The target was a polymerase nucleotidyl transferase domain-containing protein from Sulfolobales, possibly just one domain of it, with this sequence: MEDVISKRERERRKVIEIVRSYANSLKGKYTVFLIGSYARGDFNVWSDIDVLLIGDFQGNLLERLLRLDFPPGFEVIPLTENEFDKAIKKNKPIIWDVKNKGIVLRDDLNICKKYANTIQCVNPS

Its binding site brought together a charged helical face, neighbouring strands and loops bearing aromatic side chains. The binder was a nanobody (VHH), and it started as: QLQLVESGGGLVQAGGSMRLSCAASRNIIYYPVGWHRQAPGKQRELVAKIFIVVTDYADSVKGRFTISRDNTKNTVYLQMNSLKVEDTAVYYCAARRNRYDPEYWGQGTQVTVSS

Predicted structure:
Amino acid sequence: MEDVISKRERERRKVIEIVRSYANSLKGKYTVFLIGSYARGDFNVWSDIDVLLIGDFQGNLLERLLRLDFPPGFEVIPLTENEFDKAIKKNKPIIWDVKNKGIVLRDDLNICKKYANTIQCVNPS
Amino acid sequence: QLQLVESGGGLVQAGGSMRLSCAASRNIIYYPVGWHRQAPGKQRELVAKIFIVVTDYADSVKGRFTISRDNTKNTVYLQMNSLKVEDTAVYYCAARRNRYDPEYWGQGTQVTVSS
């Protein structure tokens, strides 16, 4: 039991660090949350890396995803800060994903301080 | 375009070992990559899969085969130990850019295990 849990946690931490490195390589100002199964720890080899990316985006969802050109294996949700604020106020499902063991990887927009009353940012380093 | 090239196949005696390579034309660290095989008269089957550091194997090869990768060489490996005649097949590596895109496949490499 402990050996399996330790192996799973080592894998999770390696994934987190690789995703953090990618998030910090993005040019521009962003706040990036890891969410979903890798954040929760219930991933398998088939799981996508789910990422909430908050930034100064133009255009609709498809246009944003095409410009970002994220690698395969990522499932990206690209929101403007205004859209994130609206999602908080309407308690949209993405906010629940952030609250459910979401991990902040990068916070250029200072989201964690600005929304401290609503979300608790976790950054395991 | 992503291109994949398998190598390392050949003839080997039962009980022997062999390592296959899947060389990619670009960095594939964020690509889920699978090794598949197709024996004569059989359907193609997934043998092993790797995504970052997470792996999974078909039951028929667990404990004998190991999938790994070298990110500095953009290469995924399949180490095959304790080979059996029933492991004889053409082995393919495959990757998909995302869940909605077609898989990219290599041309395959023949592995023949003789008794």

Residues are numbered sequentially along each chain, not by an antibody scheme. At the start, the binder's CDR1 residues Y30 and Y31 lay against target P71 and P72, respectively, and framework L46 met target W46. In CDR2, K49 rested on target V45 and W46, F51 on I49 and G73, V53 on E11 and K14, V54 on F43 and V45, and D56 on V45. From CDR3, R99 formed salt bridges with target D48 and E75. All structures and binding outcomes here came from computation, not from measurement.

The first mutant, I29A in CDR1, came out ahead of the starting design in the prediction. Neither isoleucine nor alanine kept up a contact with the target, but over in CDR2, binder D56 gained a salt bridge with target R8 and a hydrogen bond to the backbone of target V45. The smaller side chain may have acted indirectly, letting the nanobody settle differently. This mutant became the incumbent, the best design so far and the basis for the next change.

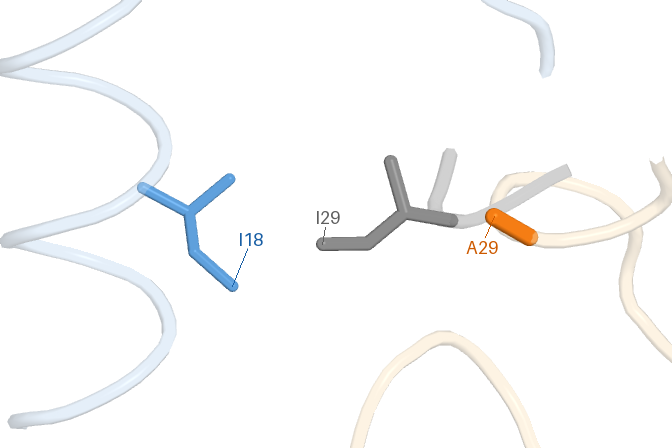
The I29A change near target I18, with the old side chain in gray, the new one in orange and the target in blue. The close-ups each come from a single predicted structure, whose polar contacts are dashed; the discussion ignores those that don't recur across predictions.

For P32K, also in CDR1, the predicted effect was large and positive. Proline had made no lasting contact, whereas lysine lay against target W46 and formed a salt bridge with target D48. Its long hydrocarbon stem and charged tip plausibly suited a spot where an aromatic ring sat near a carboxylate. Binder Y31 lost its packing against target P72, apparently an affordable cost, and the change was kept.

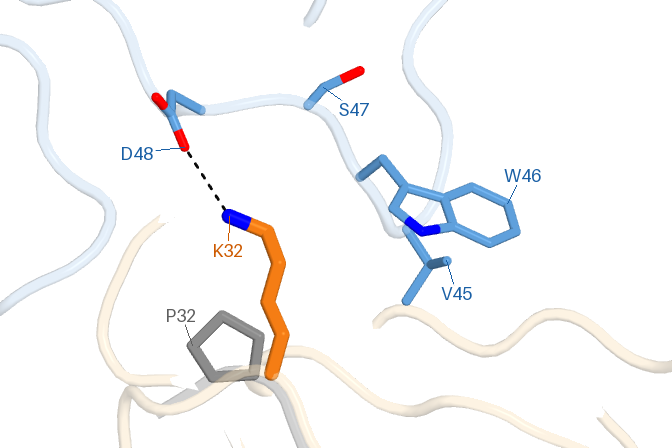
The P32K change beside target V45, W46, S47 and D48.

The CDR2 mutant V54G was expected to be a much weaker binder than the incumbent, now I29A/P32K. Valine had nestled among target E11, Y38, F43 and V45. Glycine held on to none of them, and the nanobody adopted a different pose, which suggested that filling this largely hydrophobic patch helped to orient the binder.

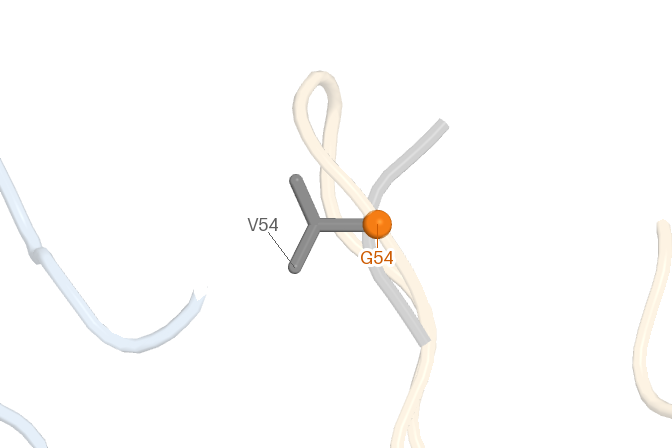
The V54G change, with the incumbent overlaid on the mutant's pose and no target residue near enough to draw.

F51L, in the same loop, fell far behind in the prediction. The phenylalanine ring had rested against target I49 and G73, but the mutant could not be placed reliably on the target, so its contacts were unknown. A flat ring can cover the backbone exposed at a glycine, and the smaller, branched leucine may have been a poor substitute.

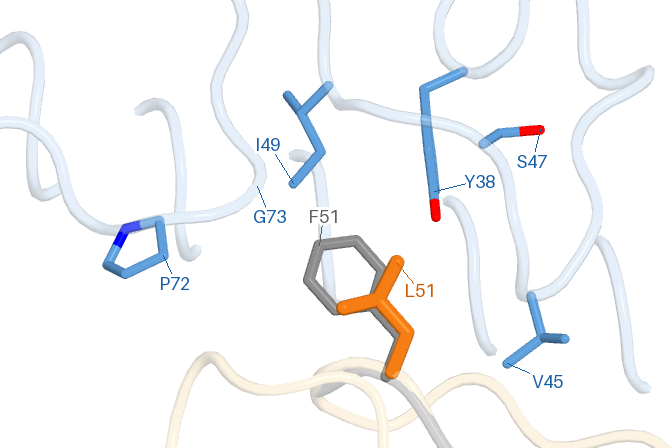
The F51L change overlaid on the incumbent's pose, among target Y38, V45, S47, I49, P72 and G73.

Next door, I52L had a negative predicted effect. Both isoleucine and leucine only grazed target I18 and I49, so the contacts did not explain the result. Moving the branch point of the side chain might have altered the preferred shape of CDR2. The incumbent kept I52.

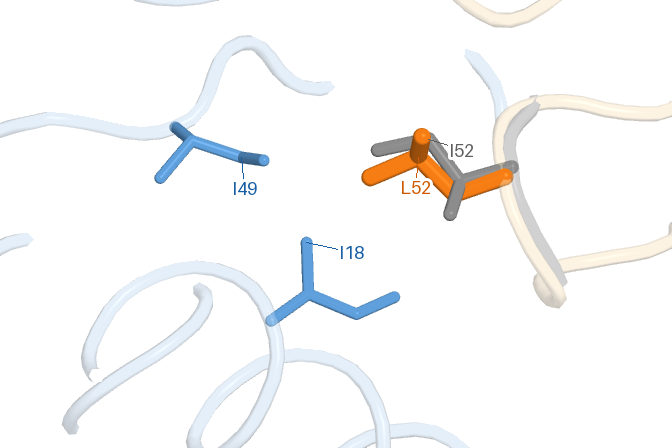
The I52L change near target I18 and I49.

With K49Y in CDR2, the nanobody was expected to be a far weaker binder, and the change was dropped. Tyrosine lay against target V45 and W46 just as lysine had, leaving no obvious cause in the contacts. The rigid ring may have fitted less comfortably than a flexible chain, or the positive charge may have mattered near target D48.

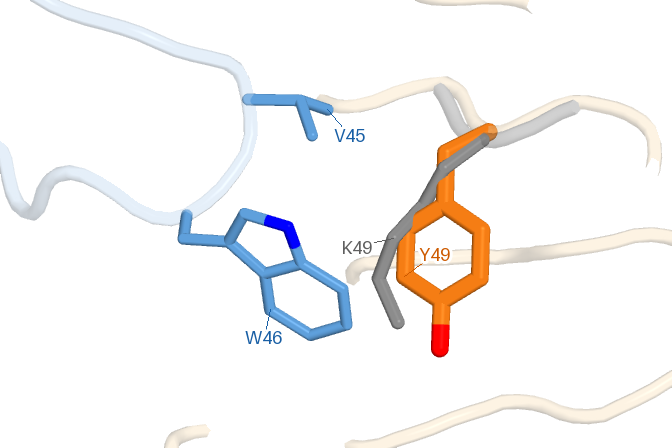
The K49Y change against target V45 and W46.

Y30F in CDR1 came out ahead in the prediction. Tyrosine had hydrogen-bonded to target Y22 while packing against Y22, P71 and P72. Phenylalanine gave up the hydrogen bond, retained the packing and also reached target I18 and F74. Without a hydroxyl to accommodate, the ring probably sat more snugly in this nonpolar patch. The incumbent became I29A/Y30F/P32K.

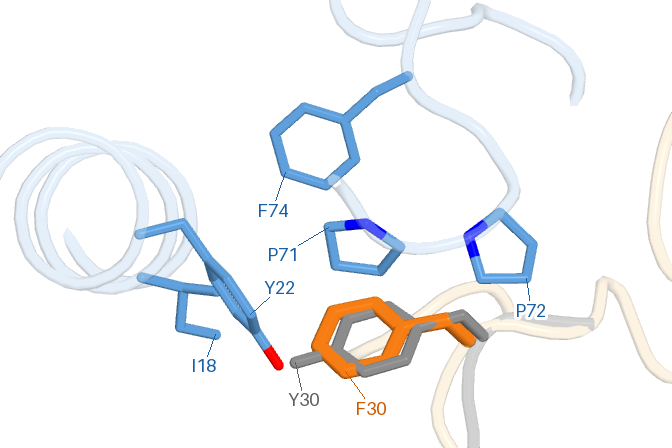
The Y30F change among target I18, Y22, P71, P72 and F74.

I52L was then tried on this updated incumbent, and the mutant was expected to be a weaker binder. As before, either side chain merely brushed target I18 and I49. The contacts still offered no explanation, but the preference for isoleucine had now held with both tyrosine and phenylalanine at binder position 30.

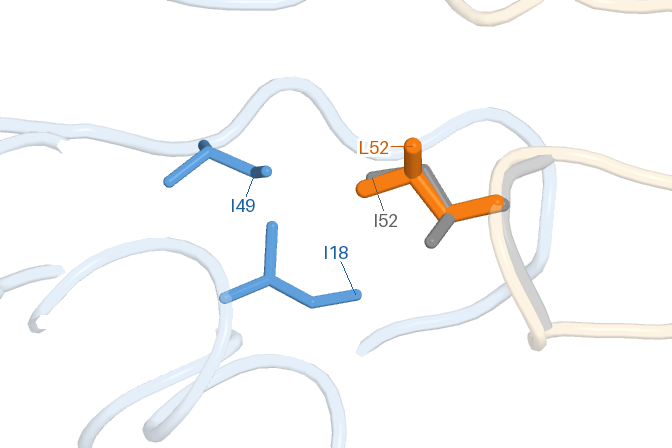
The I52L change in the design carrying F30, with target I18 and I49.

In CDR3, N98R finished about level with the incumbent in the prediction. Asparagine had made a hydrogen bond to the backbone of target G73. Arginine instead leaned on target D48 and G73, with no salt bridge, while binder F51 picked up packing against target Y38. The gains and the loss seemed to cancel, and N98 stayed.

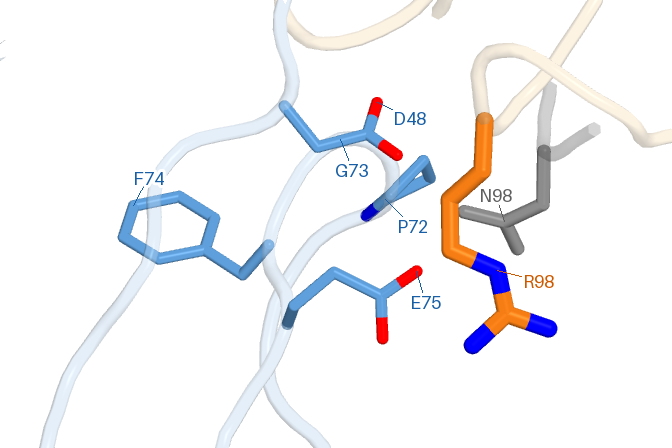
The N98R change beside target D48, P72, G73, F74 and E75.

The predicted effect of D101S, further along CDR3, was negative. Neither aspartate nor serine engaged the target consistently, so the interface gave no direct reason. The aspartate may have helped to organize its own arginine-rich loop, and it remained in the incumbent.

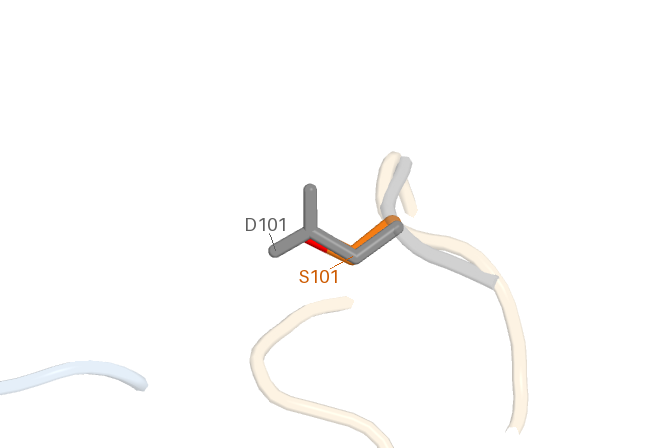
The D101S change, with no target residue close enough to be shown.

V53G put the nanobody far behind in the prediction. This CDR2 valine had lain against E11 and K14 on the target's helix, presumably along the hydrocarbon parts of those charged side chains. With glycine, no dependable pose emerged. Lost packing and a more flexible backbone could both have contributed.

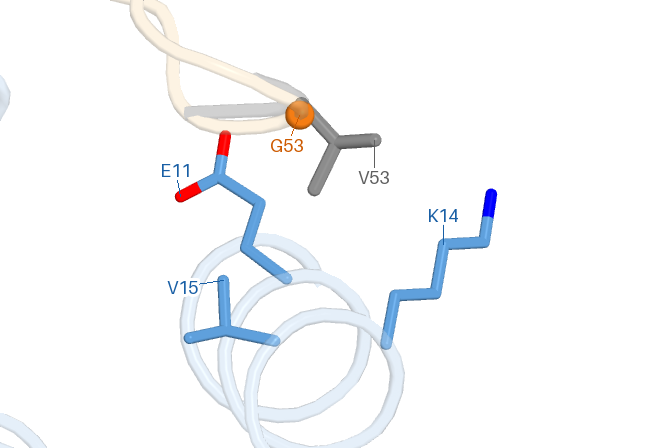
The V53G change superimposed on the incumbent's pose, with target E11, K14 and V15.

Another CDR2 mutant, T55D, was expected to be a much weaker binder. Threonine had taken part in backbone hydrogen bonds with target K7, R8 and E11, along with a further hydrogen bond to K7. The mutant's placement was too uncertain to read contacts from. Although a carboxylate might look suited to target K7 and R8, it could have been repelled by E11 or disturbed the geometry of those hydrogen bonds.

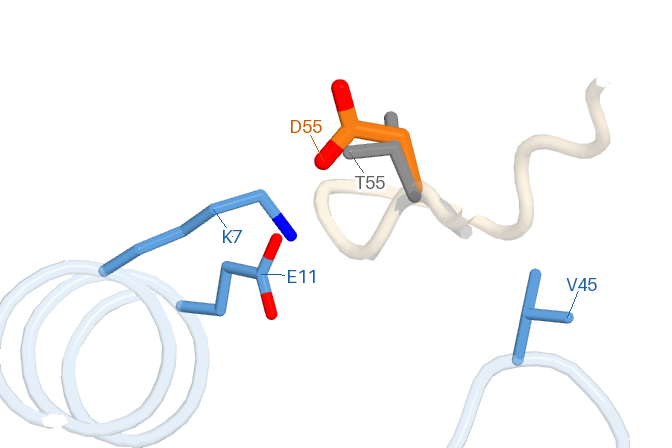
The T55D change laid over the incumbent's pose, near target K7, E11 and V45.

R99Q in CDR3 came out behind in the prediction. Arginine had formed salt bridges with target D48 and E75, while glutamine made only a glancing contact with D48. The likely cause was that a shorter, neutral side chain could neither span this acidic pair nor complement its charge.

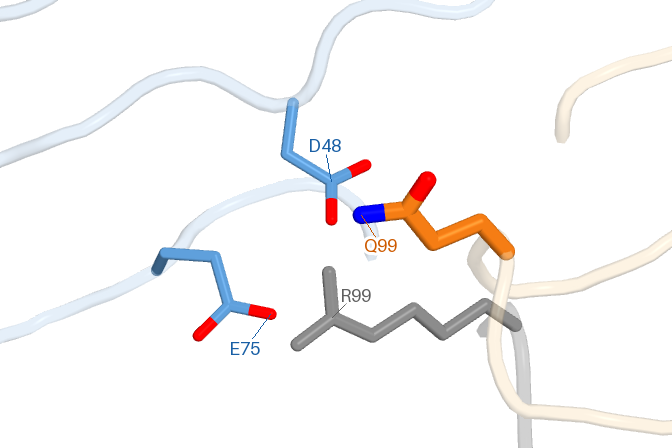
The R99Q change facing target D48 and E75.

Back in CDR1, K32A had a strongly negative predicted effect. In the incumbent, lysine packed against target W46, hydrogen-bonded to its backbone and paired with target D48. Alanine, like the original proline, had no stable contact. Both comparisons suggested that the benefit at this position came from what lysine supplied, and that simply removing proline was not enough.

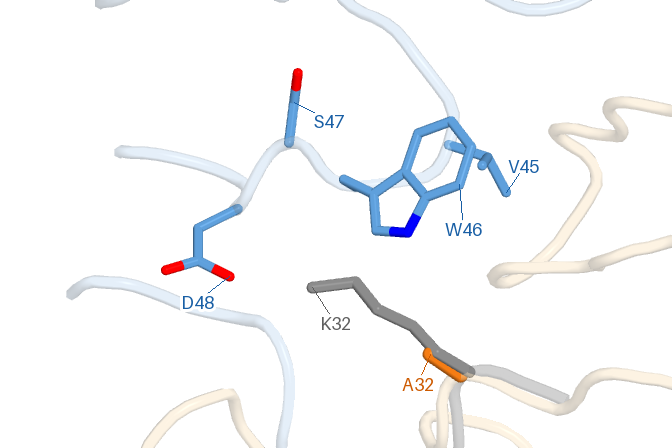
The K32A change next to target V45, W46, S47 and D48.

The CDR3 mutant N98G was expected to be a weaker binder. The hydrogen bond to the backbone of target G73 disappeared, and glycine put nothing in its place. Since arginine had been tolerated, that particular bond seemed replaceable by packing. Glycine offered neither and may also have loosened the loop.

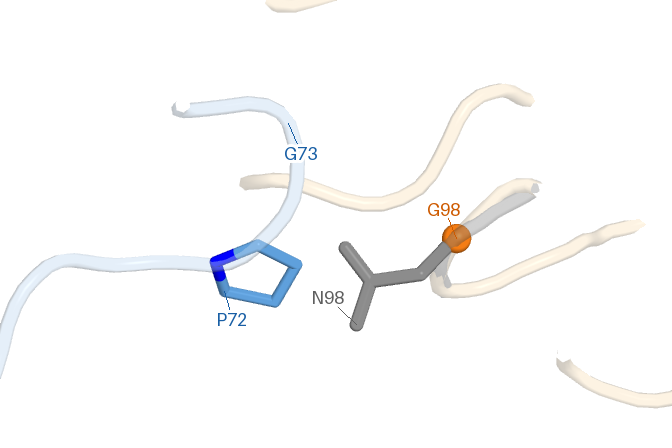
The N98G change near target P72 and G73.

V54I in CDR2 landed far behind the incumbent in the prediction. Valine had fitted against target E11, Y38, F43 and V45, and with just one more carbon the mutant had no trustworthy pose. Taken with V54G, this suggested a closely sized space that glycine left empty and isoleucine overfilled.

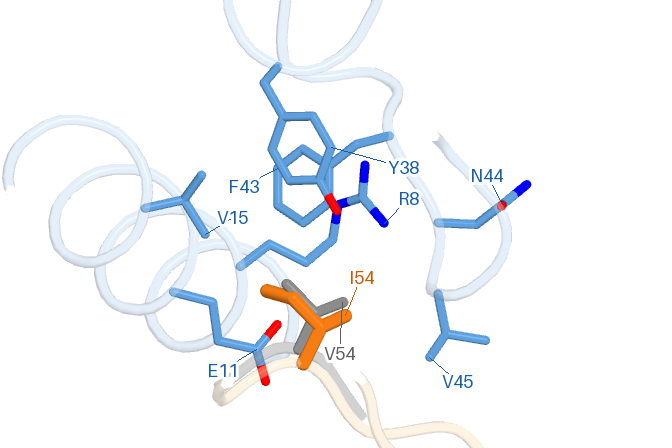
The V54I change overlaid on the incumbent's pose, among target R8, E11, V15, Y38, F43, N44 and V45.

The best design overall was I29A/Y30F/P32K, with all of its changes in CDR1. It was expected to be a much stronger binder than the starting nanobody, and its interface was predicted with confidence. Its sequence was: QLQLVESGGGLVQAGGSMRLSCAASRNIAFYKVGWHRQAPGKQRELVAKIFIVVTDYADSVKGRFTISRDNTKNTVYLQMNSLKVEDTAVYYCAARRNRYDPEYWGQGTQVTVSS

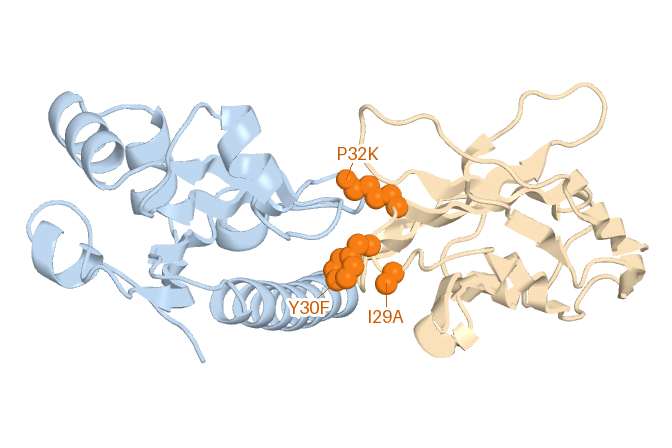
The whole final complex, with the target in pale blue, the binder in pale orange and the side chains of I29A/Y30F/P32K as orange spheres.

Against this target, the predictions favored closely fitted nonpolar side chains together with long, positively charged ones. At binder position 30, they preferred phenylalanine to tyrosine for the patch formed by target I18, Y22, P71, P72 and F74. They favored lysine at 32 for target W46 and D48, and arginine at 99 for target D48 and E75. Position 98 accepted asparagine or arginine, each of which reached target G73.

In CDR2, the predictions favored the original residue wherever a change was tried: lysine at 49 against target V45 and W46, phenylalanine at 51 over I49 and G73, valine at 53 along E11 and K14, valine at 54 beside Y38, F43 and V45, and threonine at 55 for hydrogen bonding to the helix. Binder L46, D56 and R97 also made contacts but were never varied. Alanine at 29, isoleucine at 52 and aspartate at 101 were preferred despite little or no contact. The changes to avoid, according to the predictions, were glycine at 53, 54 or 98, the neutral replacements tried at 32, 49 and 99, aspartate at 55, and even the conservative-looking F51L, I52L and V54I.